Side-chain swaps in a nanobody against a bacterial DUF3850 protein

The target was a bacterial DUF3850 domain-containing protein. Its site combined a short helix, neighbouring strands and an acidic loop.

Target sequence: MIHQLKVLPDYYQAVIDRRKTFEIRKNDRDFQVGDLVILKEFDGAEFTKRNAKAQITYICDYAQSEDYVVFSIKLIEIGSGRECQNVLT

Starting nanobody: EVQLVESGGGLVQAGGSLGLSCSASGLILSGNLVGWYRQAPGKQREFVARILGSGSTKYADTVKGRFTISRDNAKNTVYLQMNSLKPEDTAVYYCSSIVGHDHQYWGQGTLVTVSS

All structures and binding effects described here were computed, and none was measured. Residues are numbered sequentially along each chain, not by an antibody scheme.

At the start, the nanobody's Y37, F47, R50 and K58 met the target's D43 to E46 loop. CDR2 also reached the helix at target P9 and D10, CDR1 touched L8 and G44, and CDR3 lay against K6, V7, L8, Y11, R25 and F42. Each trial altered the working design, meaning the best nanobody so far.

1. D102F+H103D, in CDR3, increased predicted affinity. D102 had formed a salt bridge with target R25, whereas F102 packed against target K6, V7, L8 and F42, a largely nonpolar surface suited to a phenyl ring. H103 had lacked a steady partner, but D103 hydrogen-bonded to target Y68 and rested against it. Either swap could have outweighed the contacts lost in CDR1 and CDR2, and both entered the working design.

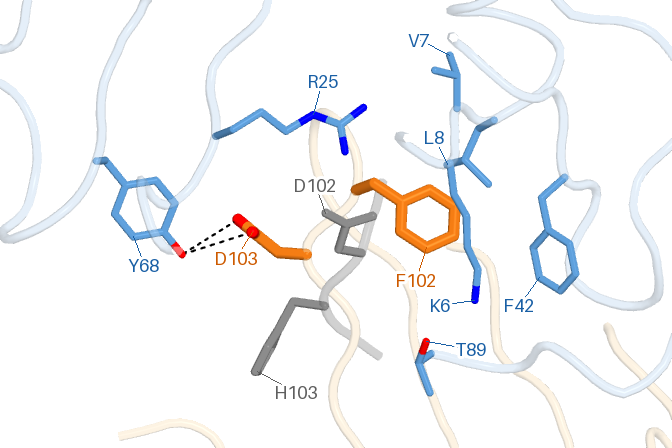
D102F+H103D near target K6, L8, R25, F42 and Y68, with old side chains gray, new ones orange and target residues blue. Each close-up shows one of several predicted models, with close polar atoms joined by dashes; some don't hold up in repeat predictions, and the text doesn't count them.

2. L52S+I98V+F102Y was expected to be a much weaker binder and was dropped. It could not be placed reliably on the target. The swaps shortened L52 in CDR2, trimmed I98 where it met target L8, and added a hydroxyl to the ring at 102. Poorer nonpolar packing was a plausible cause.

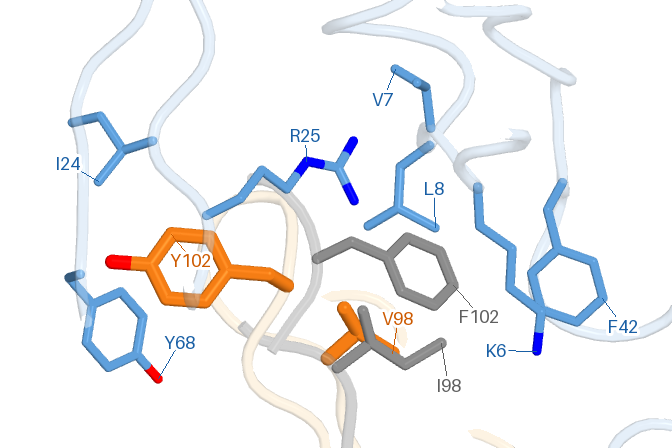
F102Y and I98V with target K6, V7, L8 and F42.

3. H101P+F102D decreased predicted affinity and was set aside. H101 had lain against target Y11, K20 and F22 to I24, hydrogen-bonding to K20. In a shifted pose, P101 met only target R25, with which D102 again formed a salt bridge. That charge pair apparently could not make up for the lost packing.

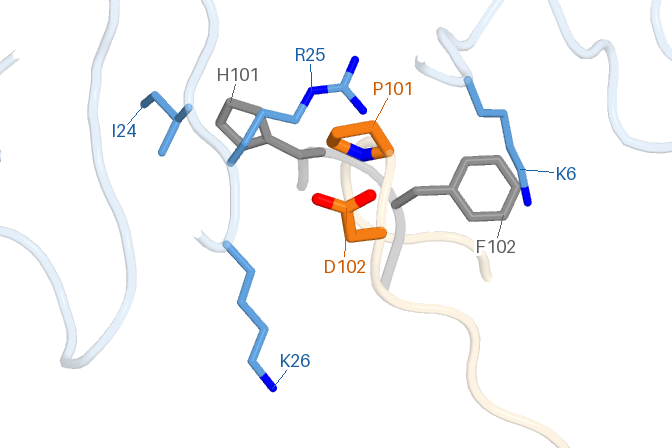
H101P+F102D near target K6, I24 and R25, with the old binder laid onto the new pose.

4. R50Y+G100H+F102W was expected to reduce affinity sharply, so the working design stood. R50 in CDR2 had hydrogen-bonded to the backbone of target D43, and the backbone of G100 to target Y11. The new rings may have disturbed these bonds or the fit at 102, but no dependable model of the complex emerged.

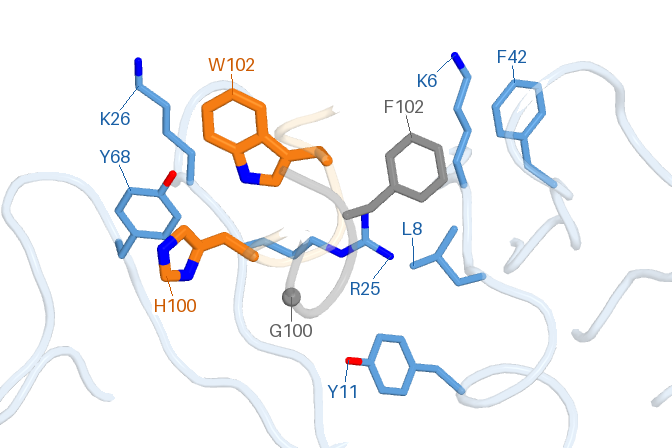
F102W and G100H with target L8, Y11, R25 and F42.

5. With L33F+F102W, predicted affinity decreased, and neither swap was kept. In CDR1, F33 retained leucine's contact with target G44 and added L8, while W102 touched the same residues as F102. The contacts did not explain the decline, though the larger rings may have fitted less comfortably.

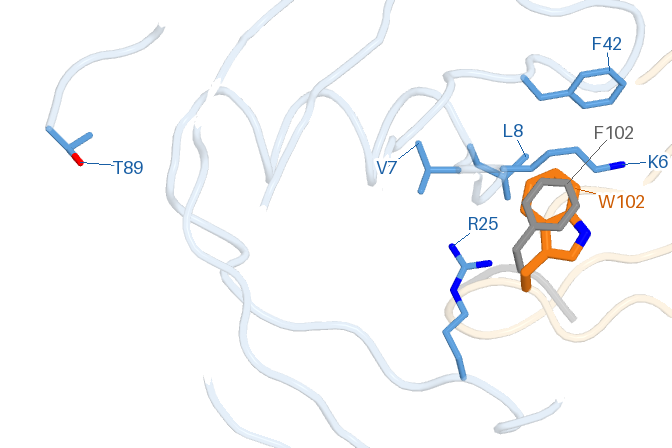
F102W beside target K6, V7, L8 and F42.

6. L33N+R50F was expected to be a far weaker binder and was discarded. A polar amide replaced the leucine against target G44, and phenylalanine could not supply arginine's hydrogen bond to the target D43 backbone. Both may have loosened the hold on that loop, although the binding position was uncertain.

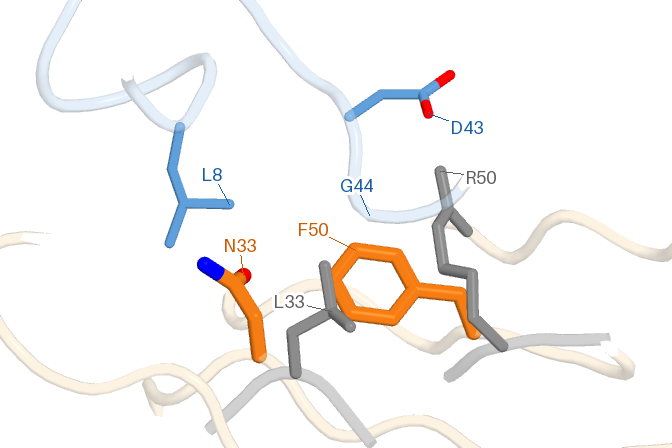
L33N+R50F near target L8, D43 and G44.

7. H101S+F102W greatly decreased predicted affinity and was not retained. S101 exchanged histidine's broad contacts for a hydrogen bond to the backbone of target I24 and packing against R25. W102 kept the partners of F102. These contacts did not readily explain so large a drop, and the effects of the two swaps could not be separated.

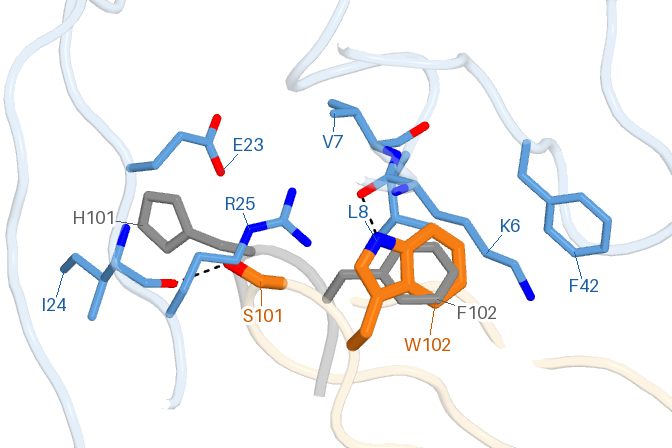
H101S+F102W with target L8, I24, R25 and F42.

8. L33F+R50Q+Q104R was expected to reduce affinity severely and was rejected. No trustworthy arrangement of the pair was found. Glutamine, shorter than arginine and uncharged, may have failed to reach the target D43 backbone. Added bulk beside target G44 was another suspect, whereas Q104 in CDR3 had only grazed target T89.

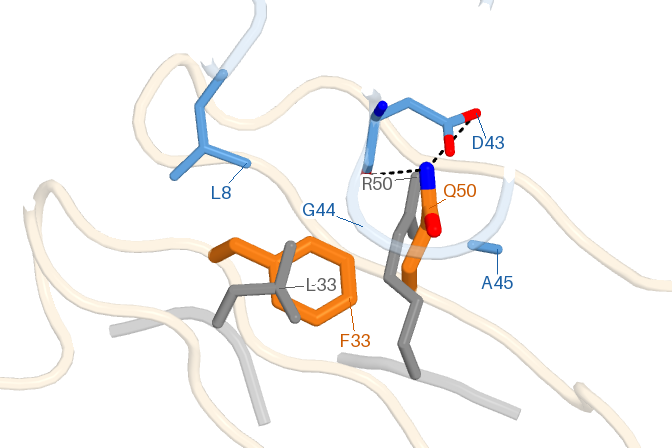
L33F and R50Q beside target L8, D43, G44 and A45.

9. After S54G+G100F+F102D, predicted affinity decreased steeply, leaving the working design unchanged. S54 in CDR2 had held no steady contact, so the likelier causes lay in CDR3. There, a charge replaced the ring against target L8 and F42, and a bulky residue replaced the glycine bonded to target Y11. The new contacts could not be assigned.

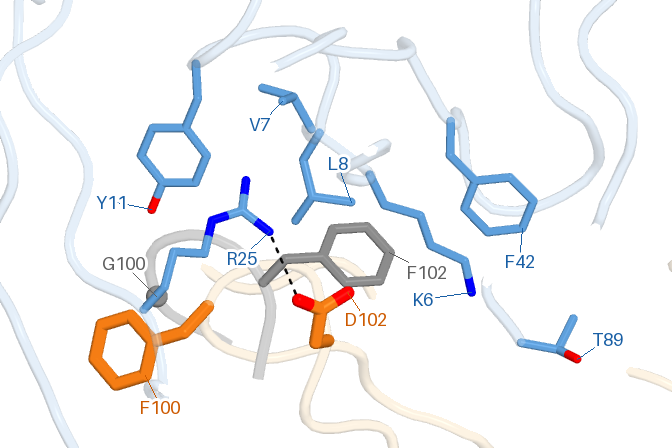
F102D and G100F with target L8, Y11, R25 and F42.

10. R50Q+L52V+I98R was expected to be a much weaker binder and went no further. Its placement was unresolved. I98R put a long, charged side chain where isoleucine had met target L8, probably a poor match. R50Q also removed the arginine bonded to target D43, a residue that L52 had merely brushed.

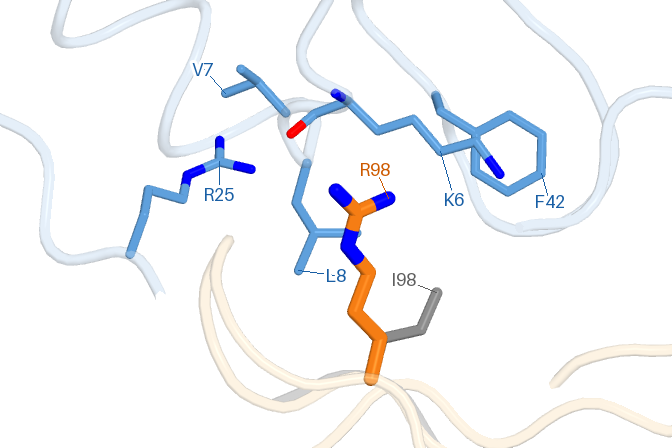
I98R near target K6, L8, R25 and F42, with the variant laid onto the earlier design's pose.

11. G31N+F102D was expected to reduce affinity and was left behind. N31 in CDR1 made a faint new contact with target Y11. D102 traded the ring's packing for the salt bridge to target R25, while the bonds from binder G100 to Y11 and binder H101 to K20 disappeared. This again suggested that nonpolar packing served position 102 better than a charge pair.

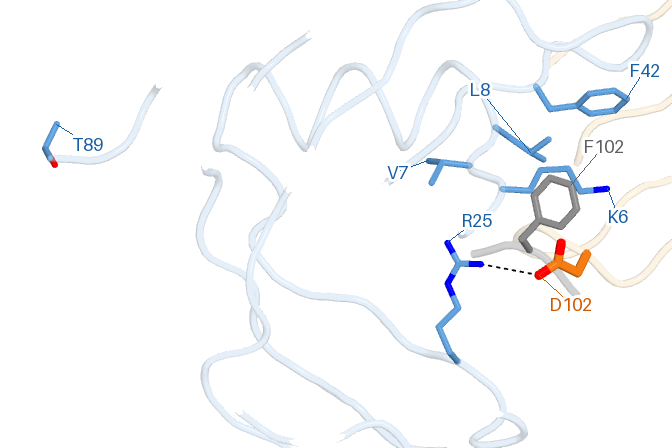
F102D among target K6, V7, L8, R25 and F42.

12. G31R+H101S was expected to be a stronger binder and became the working design. R31 only skimmed target Y11, and S101 replaced histidine's extensive contacts with light ones at target I24, R25 and Y68. The pose shifted, however, bringing binder L33 back against L8, L52 against P9, and the S54 backbone into a hydrogen bond with D10. The gain may have come from this reseating. Serine had also appeared in trial 7, so its effect there could not be judged apart from its companion swap.

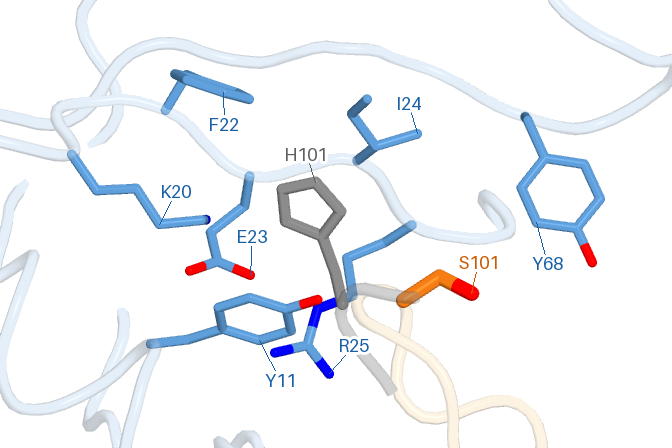
H101S with target Y11, K20, I24, R25 and Y68.

13. L33Y+D103Y decreased predicted affinity drastically and was dropped. L33 had packed against target L8 and G44, and D103 had hydrogen-bonded to target Y68. Tyrosine may have been too large at either position, but the model was too uncertain to show which.

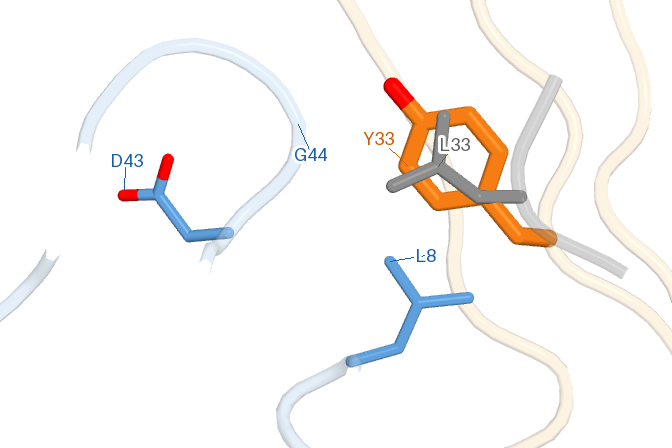
L33Y beside target L8, D43 and G44.

14. R31S+G53E+S54F was expected to reduce affinity greatly and was not adopted. G53 and S54 had sat beside target D10, with the S54 backbone bonded to it. Glutamate might have repelled that aspartate, and phenylalanine might have crowded the turn. Without a credible pose, the loss of R31 near target Y11 also remained a possible cause.

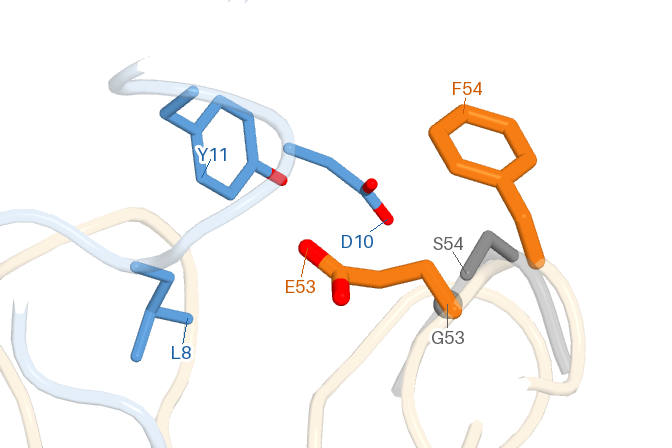
G53E and S54F near target L8, D10 and Y11.

15. S101Y alone was expected to make a far weaker binder, so serine stayed. Tyrosine packed against target R25, which serine had scarcely reached, but binder D103 lost its packing against target Y68. The large ring probably unsettled the neighbouring part of CDR3, costing more than its own contact returned.

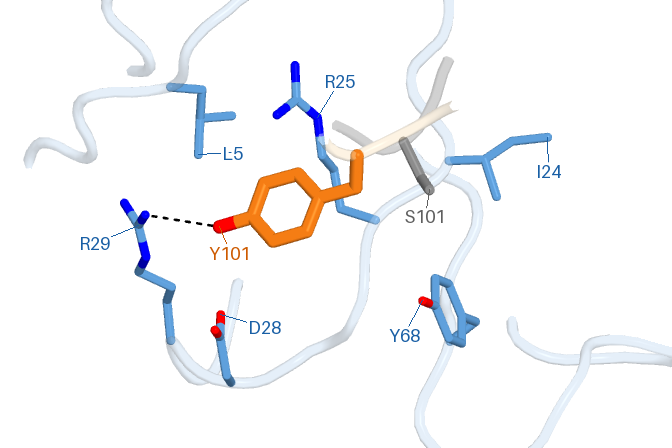
S101Y with target I24, R25, D28 and Y68.

16. With I98V+S101N, predicted affinity decreased heavily, and both swaps were discarded. Valine shortened the side chain against target L8, while asparagine needed more room than serine near target I24, R25 and Y68. Either could have spoiled the fit of CDR3, and no reliable complex was available to distinguish them.

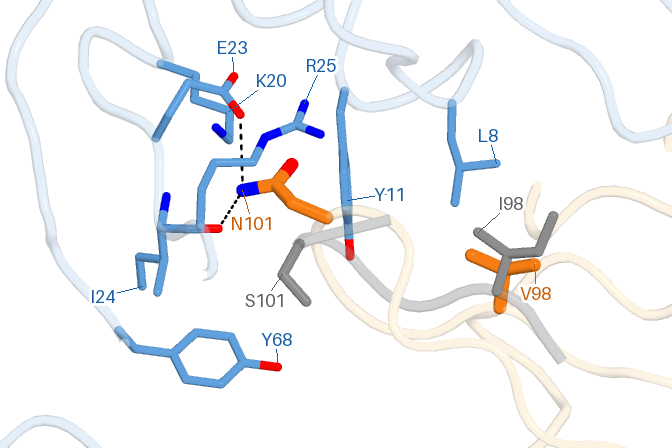
I98V+S101N near target L8, I24, R25 and Y68.

17. G100E was expected to enhance affinity and joined the working design. Glycine had made only glancing contact with target Y11, E23 and R25. Glutamate packed against target Y11 and K20 and formed a salt bridge with the lysine, although binder L33 lost contact with target G44. As a lone swap it earned the credit, probably because it combined reach with a complementary charge.

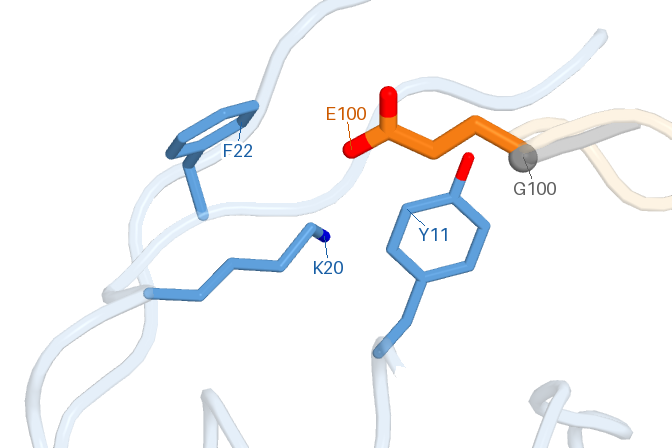
G100E beside target Y11, K20 and F22.

18. S56D+V99T+Q104E increased predicted affinity, and all three were carried forward. Position 56 in CDR2 still had no steady partner, and T99 in CDR3 grazed target L8 as valine had. E104 newly approached target K6, perhaps adding a mild charge attraction. Elsewhere, binder L33 regained target G44 and S101 hydrogen-bonded to the target I24 backbone, so the benefit may have been indirect.

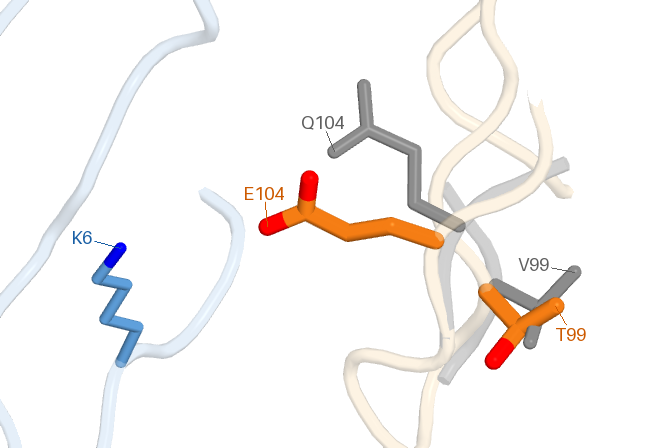
V99T and Q104E with target K6.

19. G53F+F102W was expected to be a weaker binder and was not kept. F53 preserved glycine's backbone bond to target D10 and added packing against D10 and Y11, while W102 retained the partners of F102. The contacts offered no explanation, although every variant carrying W102 had lost ground.

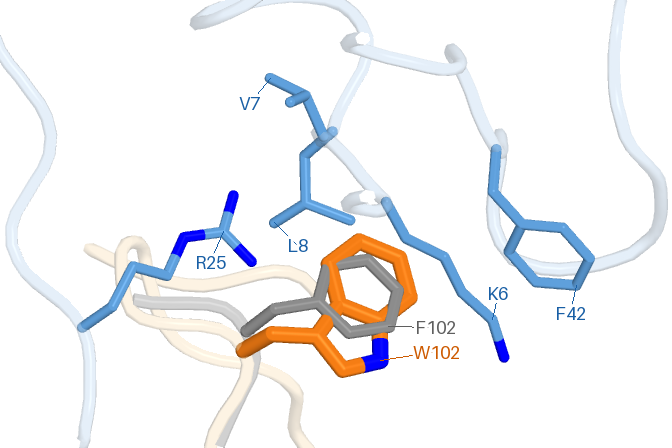
F102W among target K6, V7, L8, R25 and F42.

The best design was that of trial 18, carrying G31R+S56D+V99T+G100E+H101S+D102F+H103D+Q104E. It was expected to be a much stronger binder than the starting nanobody, and its interface was modelled with confidence.

Final nanobody: EVQLVESGGGLVQAGGSLGLSCSASGLILSRNLVGWYRQAPGKQREFVARILGSGDTKYADTVKGRFTISRDNAKNTVYLQMNSLKPEDTAVYYCSSITESFDEYWGQGTLVTVSS

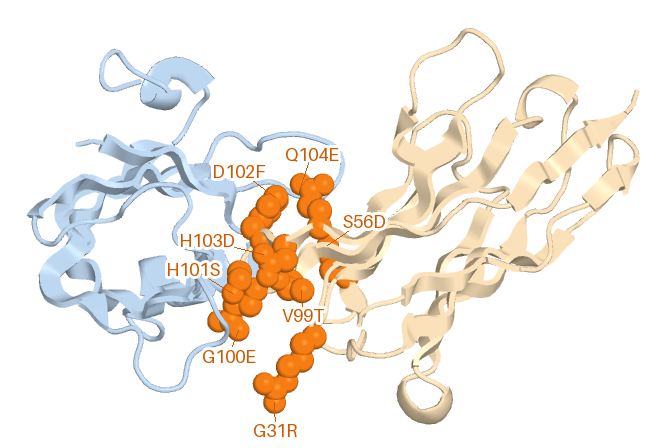
The whole final complex, with the target pale blue, the binder pale orange and side chains that differ from the start as orange spheres.

Against this target, the predictions favored a CDR3 with a nonpolar centre and acidic residues beside it. Binder F102 covered target K6, V7, L8 and F42, with I98 also against L8. Binder E100 paired with target K20, D103 bonded to Y68, and a small serine at 101 reached the backbone of I24.

Outside CDR3, they favored keeping the original contacts. Binder L33 lay against target L8 and G44. Binder Y37 and R50 bonded to the backbone of the acidic loop, F47 packed against it, and K58 formed salt bridges with its D43 and E46. At the target helix, binder L52 covered P9 and D10, the compact G53 and S54 bonded to D10, and the R31 backbone bonded to Y11.

The clearest swap to avoid was tyrosine at 101, which was tested alone. The predictions also disfavored every variant that replaced L33, R50 or I98, enlarged G53, or exchanged F102 for aspartate, tyrosine or tryptophan, though these swaps always came with others. Larger rings sometimes added contacts while predicted affinity fell, suggesting that this site rewarded matched size and charge more than bulk.